Fitting a nanobody loop to a charged strand and a helix

A protein surface that mixes charged and nonpolar groups poses a chemical problem: a binder must cover the nonpolar parts without leaving polar groups stripped of water and unpaired. The target here was an N-acetyltransferase from Ignavibacteria, possibly a single domain of it, and the site lay where a strand rich in lysine and glutamate ran beside a helix. All structures were models, and computation rather than experiment decided whether a change strengthened, weakened or maintained binding.

Target sequence: MEQKVKKEEKRFVIYTKEKEVYVEFQMRDETMDLDHTYTHPELRGKGLAALVVRAALEYAKENKFKVIPTCSYVRSFINKNEEYKTMVV

Starting nanobody sequence: QVQLQESGGGLVQPGGSLRLSCAASGSISRIPEMGWYRQTPGNQRELVATITSGGSTKYADSLKGRFTISRENAENTVYLQMNSLKPEDTAIYYCKYSYDFSPFLEVYYWGQGTQVTVSS

Co-folded model of the target and the binder:
Amino acid sequence: MEQKVKKEEKRFVIYTKEKEVYVEFQMRDETMDLDHTYTHPELRGKGLAALVVRAALEYAKENKFKVIPTCSYVRSFINKNEEYKTMVV
Amino acid sequence: QVQLQESGGGLVQPGGSLRLSCAASGSISRIPEMGWYRQTPGNQRELVATITSGGSTKYADSLKGRFTISRENAENTVYLQMNSLKPEDTAIYYCKYSYDFSPFLEVYYWGQGTQVTVSS
Repeated sequence: MEQKVKKEEKRFVIYTKEKEVYVEFQMRDETMDLDHTYTHPELRGKGLAALVVRAALEYAKENKFKVIPTCSYVRSFINKNEEYKTMVV
Repeated sequence: QVQLQESGGGLVQPGGSLRLSCAASGSISRIPEMGWYRQTPGNQRELVATITSGGSTKYADSLKGRFTISRENAENTVYLQMNSLKPEDTAIYYCKYSYDFSPFLEVYYWGQGTQVTVSS
């Protein structure tokens, strides 16, 4: 059951049964600061946090934004997915 | 990115009419799907009407043809004509602008909402 990521004003989110997994962001000019992640306890262990973070990074890449991985989960994700390292400021 | 400016809300007597408008501005790269949703306190936003880039419309079944959505693509503006208004139509009406960024990511924006109040 694949969930489509939705970009809202300040976060990338997956909704399922009124529960959420998301990464929050703030824009500073052309730099996206990914500063907080949340996974509802019932949705843990399903890889959903990785889906929202990857969607955020792909959005930033396509828009040529640089990224600040303030959230530790995002930093860890980028360390494991080295294609995104060139975007980090 | 995209900013939505809603207008046209207000107080109206039962049986009256209002026309809402929502103008989209900013970094508009393609003609989006746009629509109207409404929300009463303690409830989730519910669909009122949507219009696709091609002009196809969809309405909530409960409205029974009282509302008409239309768009002006040259101005990226959507309108909601509301006729035969009833007290149960009282709500905050939100404009939504959306498009698919990729098969896996939808991007959407909400307006700030405009209050419609139908006095009993």

Residues are numbered sequentially along each chain, not by an antibody scheme. The nanobody met the target through its CDR3 loop. Binder residues F104, E106 and Y108 made backbone hydrogen bonds with the target strand at V5 and K7, while binder F101 reached the helix. Each variant was compared with the parent sequence, meaning the best design up to that point. Replacements always refer to the binder, and lay in CDR3 unless noted.

The first variant combined S102Q, F104Q and V107M. In the parent, S102 grazed target K4, F104 bonded through its backbone to target V5, and V107 rested on target K7. The predicted effect was strongly negative. No reliable binding pose emerged, so the loss could not be traced to a particular contact or replacement.

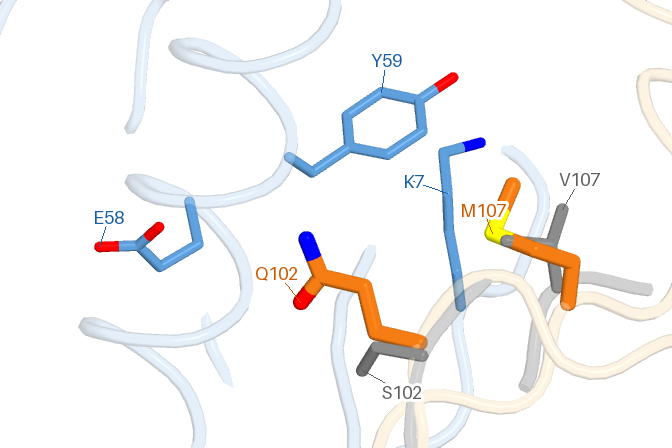
V107M and S102Q near target K7, E58 and Y59, with old side chains in gray, new ones in orange and target residues in blue. In every panel, a dashed line is a polar contact in that particular model; the text follows the consensus of the predictions, so the two can differ.

Variant 2 carried F101Y and L105E. F101 had lain against target Y59 and E62, and L105 was nestled among target V5, K6, K7, F12 and Y59. The pair had a large negative predicted effect, and the complex could not be modelled with confidence. A likely cause was the carboxylate at 105, since burying a charge among nonpolar groups costs its hydration.

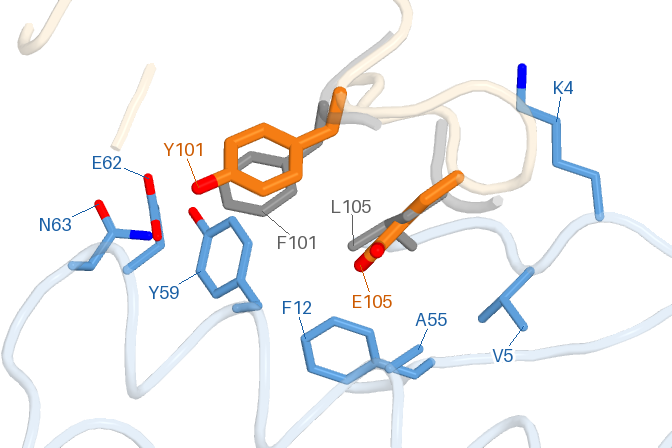
L105E and F101Y laid onto the parent's pose, near target V5, F12, Y59 and E62.

Variant 3 changed that leucine with L105M and added E106D, where the glutamate's backbone paired with target V5 and K7. Again the prediction was sharply negative, with no dependable pose. Methionine is nonpolar but unbranched, and aspartate tends to favor strands less than glutamate does, so either might have contributed.

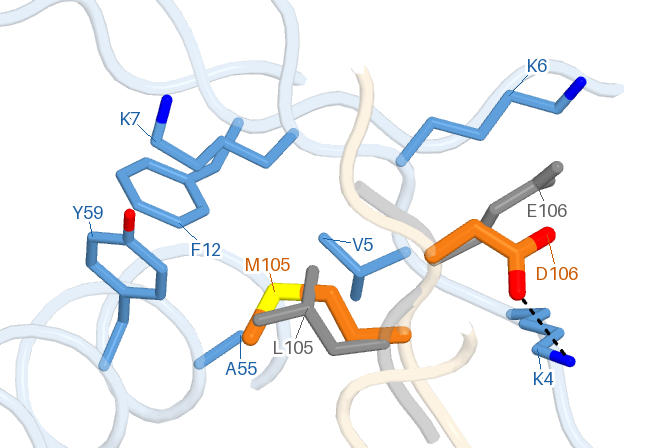
L105M and E106D beside target K4, V5, K6, K7 and F12.

In variant 4, F101A, S102A and L105F altered the helix contact, the light touch on target K4 and the leucine between strand and helix. The predicted effect was negative, and the binder's placement was uncertain. Alanine probably left target Y59 less covered, while a rigid ring may have fitted poorly in the leucine's space.

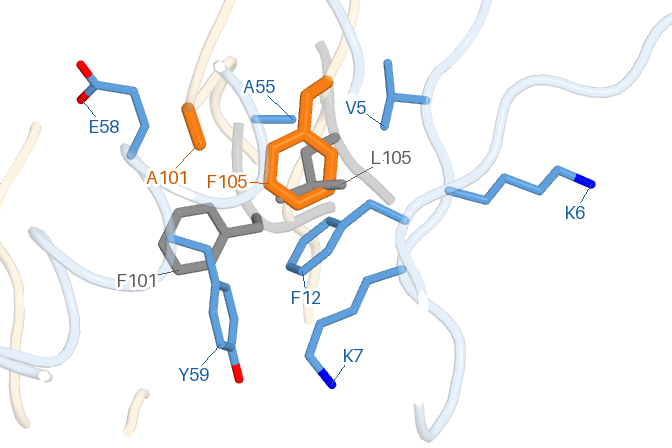
L105F and F101A near target V5, F12, A55 and Y59.

Variant 5 paired I31E in CDR1 with Y108V. I31 had no lasting contact with the target. Y108 lay on target K6 and E8, with a hydrogen bond to E8 and a backbone bond to K7. The predicted effect was strongly positive, and this became the parent sequence. V108 kept the K6 contact and the backbone bond but lost E8, E31 stayed clear of the target, and binder K96 came near the like-charged target K6. These contacts did not explain the gain. Valine's preference for strands may have helped, though the two replacements were not separated.

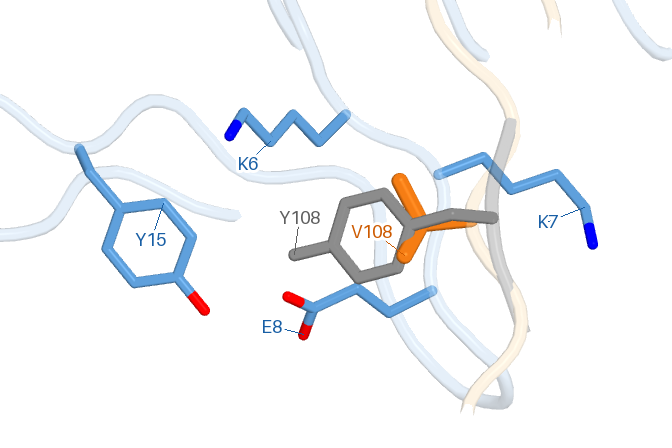
Y108V beside target K6, K7 and E8.

Variant 6 introduced F104W, E106Y and V108I. All three old residues made backbone bonds to the target strand, and V108 also touched target K6. Their joint predicted effect was markedly negative. Yet the backbone bonds survived, Y106 gained contact with target K4 and K6, and binder K96 no longer sat near K6. Removing an acid beside two lysines may have mattered, but the contacts gave no clear answer.

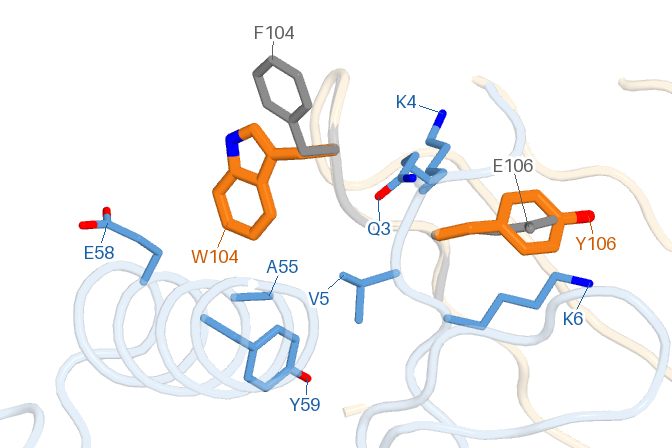
E106Y and F104W near target K4, V5, K6 and Y59.

Variant 7 made S102T and L105Y. The serine only brushed target K4, whereas the leucine in this parent touched target A55 as well as its earlier neighbors. A large negative effect was predicted, without a trustworthy pose. Tyrosine plausibly brought too much bulk, and a hydroxyl, into a space suited to leucine.

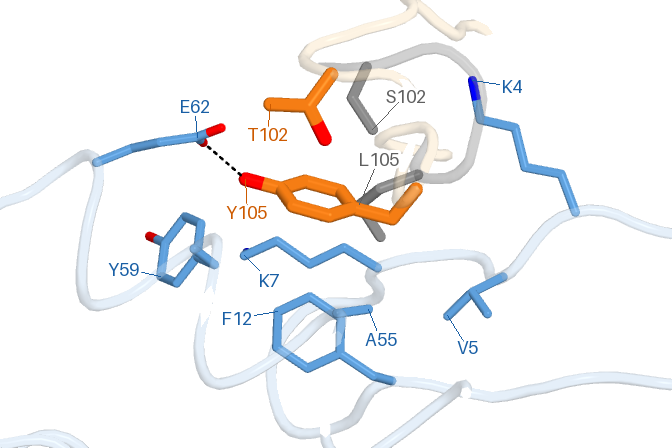
L105Y and S102T near target K4, V5, F12, A55 and Y59.

S102E, E106W and V108E made up variant 8, replacing the serine near target K4 and two residues paired with the target strand. The predicted effect was heavily negative, and no convincing complex formed. Placing acids near lysines was apparently not enough, at least when the acid at 106 gave way to a large indole.

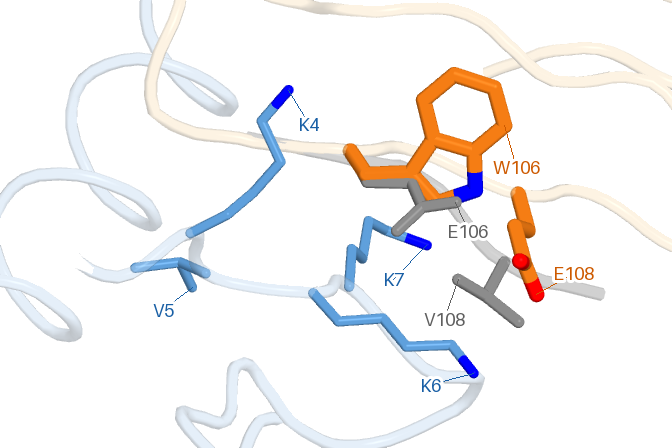
E106W and V108E along target K4, V5, K6 and K7.

Variant 9 contained E106D, V107I and V108E. E106 and V108 supplied backbone bonds, with V108 also on target K6, and V107 lay against target K7 and Y59. Here the predicted effect was negative. The backbone pairing held and I107 kept the valine's contacts, while D106 formed a salt bridge with target K4 and E108 one with K6. However, E108 also approached target E8. That repulsion, and the modest worth of salt bridges exposed to water, may explain the result.

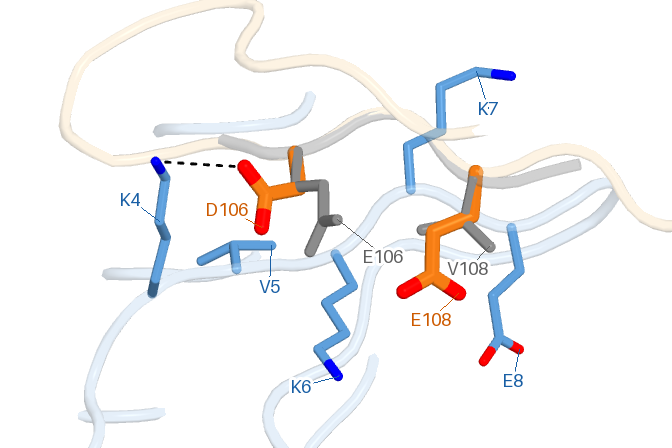
E106D and V108E near target K4, K6, K7 and E8.

Variant 10 brought together F101Y, F104Y and V107I. F101 rested on target Y59 and E62, F104 bonded to the backbone of target V5, and V107 touched target K7 and Y59. The predicted effect was positive, and all three were carried forward. Y101 kept the ring's contacts and added hydrogen bonds to target E62 and N63. Y104 retained its backbone bond, I107 touched only K7, and binder framework residue W110 gained a hydrogen bond to target E8. The hydroxyl at 101 offered a plausible explanation, which also suggested that L105E had been the trouble in variant 2.

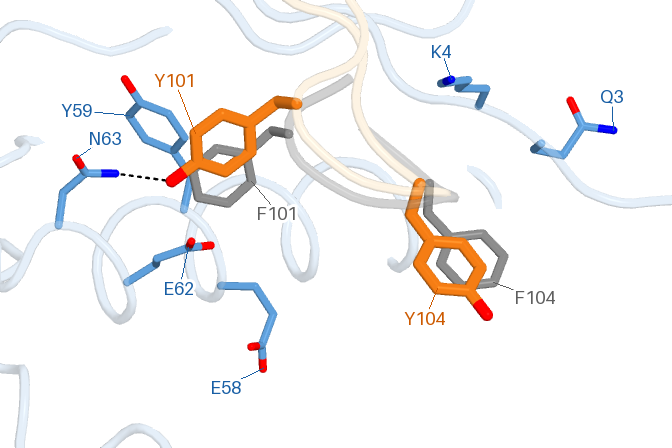
F101Y and F104Y near target K4, Y59, E62 and N63.

Variant 11 tested Y101L, Y104F and V108E, at the tyrosine bonded to the helix, the tyrosine paired with target V5 and the valine on target K6. The prediction was strongly negative and left the pose unresolved. Leucine could not supply the tyrosine's hydrogen bonds, and E108 may again have met target E8.

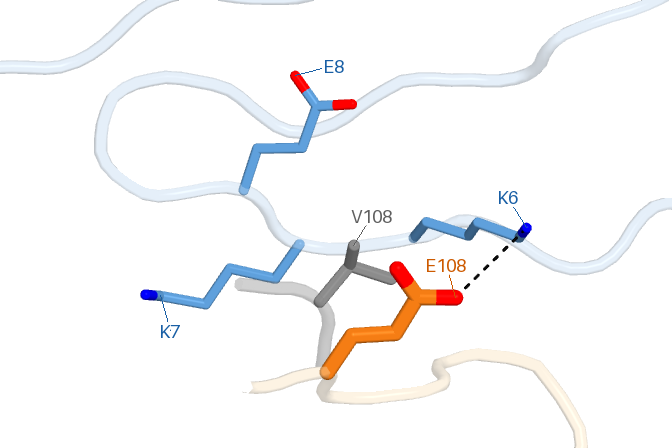
V108E beside target K6, K7 and E8.

In variant 12, Y101N, I107D and V108R replaced side chains that lay on target Y59 and E62, K7, and K6, respectively. This set had a severely negative predicted effect and no credible pose. Polar groups probably substituted poorly for nonpolar contact, since even lysine offers a hydrocarbon stem to lean on. Arginine would also have added positive charge near target K6.

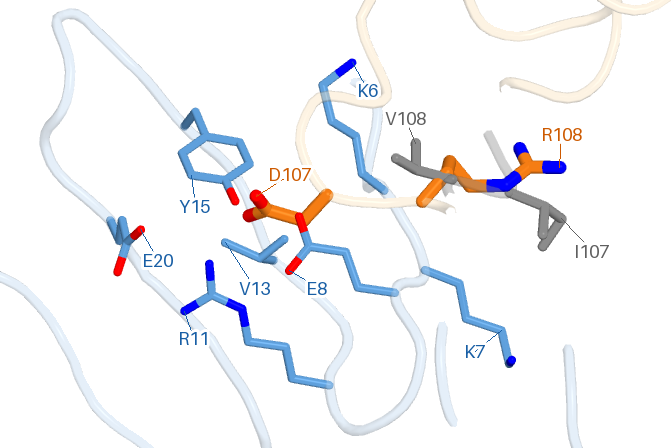
V108R and I107D laid onto the parent's pose, near target K6, K7 and E8.

Variant 13 applied L105D, I107W and V108H to the leucine between strand and helix and to the residues resting on target K7 and K6. The effect on predicted binding was very negative, and the binder found no well-defined position. As with L105E, an acid facing target V5 and F12 was a likely liability, although the two new rings could also have interfered.

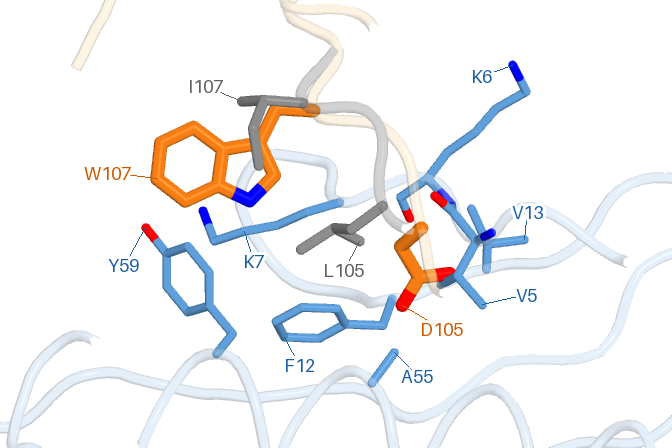
L105D and I107W laid onto the parent's pose, near target V5, K7, F12 and Y59.

Variant 14 restored three starting residues through E31I in CDR1, Y101F and I107V. E31 had no steady target partner, Y101 bonded to target E62 and N63, and I107 touched target K7. Together they had a negative predicted effect. I31 stayed clear of the target, and F101 and V107 still made their nonpolar contacts, but the hydrogen bonds from 101 vanished, as did that of binder W110 to target E8. This supported a role for the hydroxyl without isolating it.

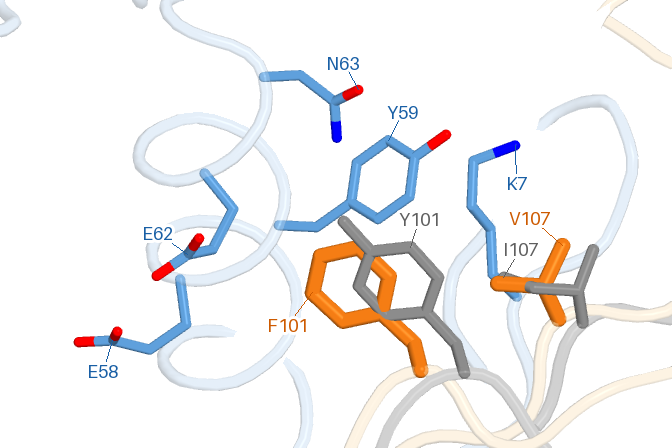
Y101F and I107V near target K7, Y59, E62 and N63.

Variant 15 used Y101W and I107N at the same helix and K7 contacts. The predicted effect was negative by a wide margin. W101 lay against target Y59, E62 and N63 but formed no hydrogen bonds, and N107 still touched K7. Binder L105 lost its contact with K7, and binder W110 its bond to E8. A larger ring seemed no substitute for the hydroxyl, and asparagine may have loosened the strand pairing.

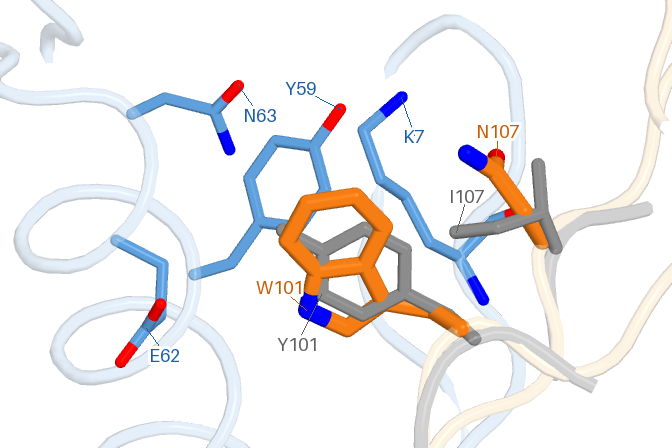
Y101W and I107N near target K7, Y59, E62 and N63.

Variant 16 joined P32N and E33T in CDR1 with P103D. Neither CDR1 residue had a steady target contact, and P103 just grazed target K4. The predicted effect was positive, making this the new parent sequence. N32 and T33 remained away from the target and D103 still only grazed K4, but binder Y104 now rested on target A55 and binder V108 on target E8. The benefit appeared indirect, perhaps because removing prolines let the loops settle differently.

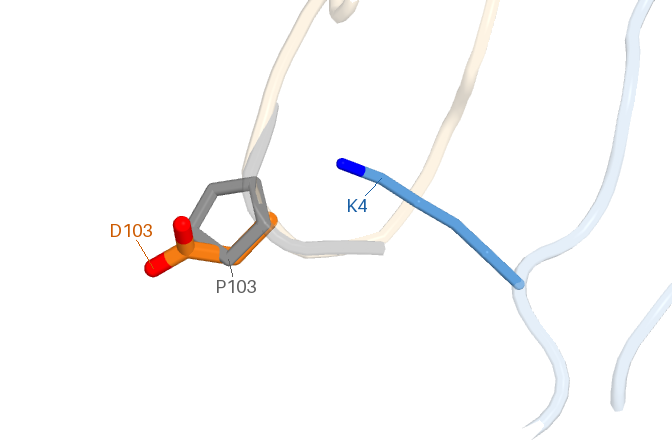
P103D beside target K4.

Variant 17 comprised D100F, Y101E and D103G. D100 formed a salt bridge with target K4, Y101 lay on target Y59 and bonded to E62 and N63, and D103 lightly touched K4. A strongly negative effect was predicted, with no reliable pose. The variant removed two acids near K4 and put one where it would face E62, so unfavorable electrostatics was a reasonable inference.

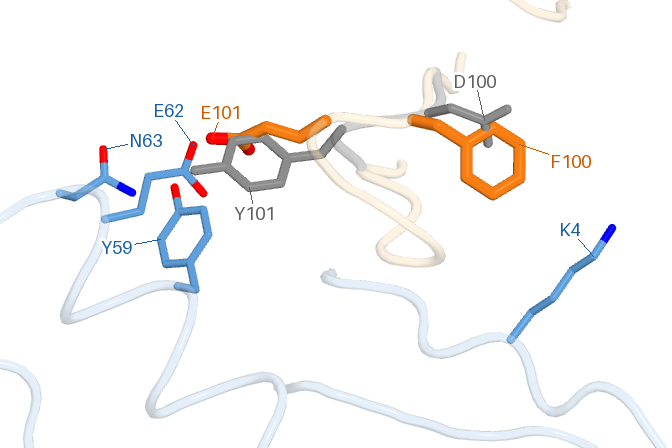
Y101E and D100F near target K4, Y59, E62 and N63.

Variant 18 combined S29P in CDR1 with S102T and I107V. S29 had no regular target contact, S102 now made a backbone hydrogen bond with target K4, and I107 leaned on target K7. The predicted effect was decidedly negative. P29 stayed clear and V107 kept K7, but T102 barely reached K4, and the contacts of Y104 with target A55 and V108 with target E8 disappeared. Small changes may have shifted the whole loop.

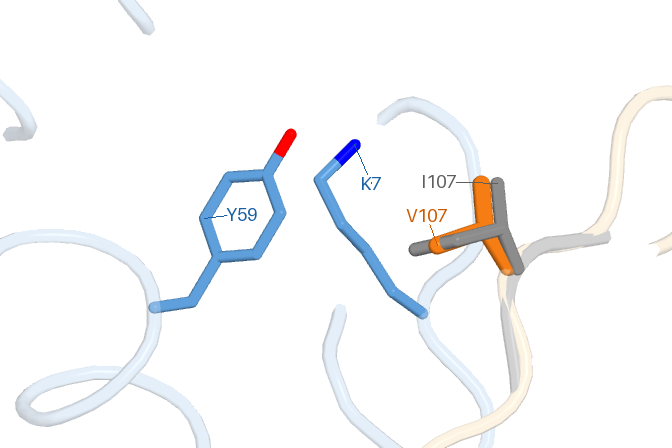
I107V beside target K7 and Y59.

The best design was variant 16, predicted to bind far better than the start, with a confidently modelled interface. It carried I31E, P32N, E33T, F101Y, P103D, F104Y, V107I and Y108V.

Final nanobody sequence: QVQLQESGGGLVQPGGSLRLSCAASGSISRENTMGWYRQTPGNQRELVATITSGGSTKYADSLKGRFTISRENAENTVYLQMNSLKPEDTAIYYCKYSYDYSDYLEIVYWGQGTQVTVSS

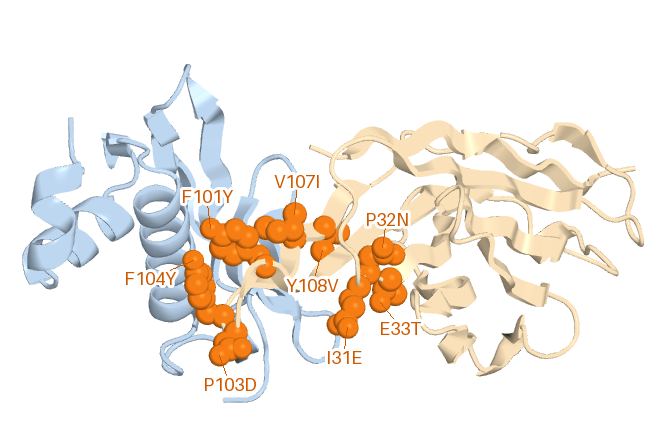
The whole final complex, with the target in pale blue, the binder in pale orange and side chains that differ from the start as orange spheres.

In its final model, binder Y104 lay along target A55, E58 and E62, hydrogen bonding to E62 and the backbone of Y59. Binder E106 formed a salt bridge with target K6, and framework residues Q44 and W110 bonded to the backbone of target E18 and to target E8, respectively.

The predictions favored a CDR3 that paired its backbone with target V5 and K7 through positions 106 and 108, with leucine at 105 tucked against V5, F12 and Y59. They favored tyrosines at 101 and 104, offering both a ring and a hydroxyl to the helix, and compact branched side chains, isoleucine at 107 and valine at 108, against the lysine stems. The best design also kept D100 and E106 opposite target K4 and K6, and serine at 102. Because replacements came in groups, each preference remained an inference. The changes to avoid were any tested substitute for L105, residues other than tyrosine or phenylalanine at 101, bulky aromatics at 106, and charges at 107 or 108.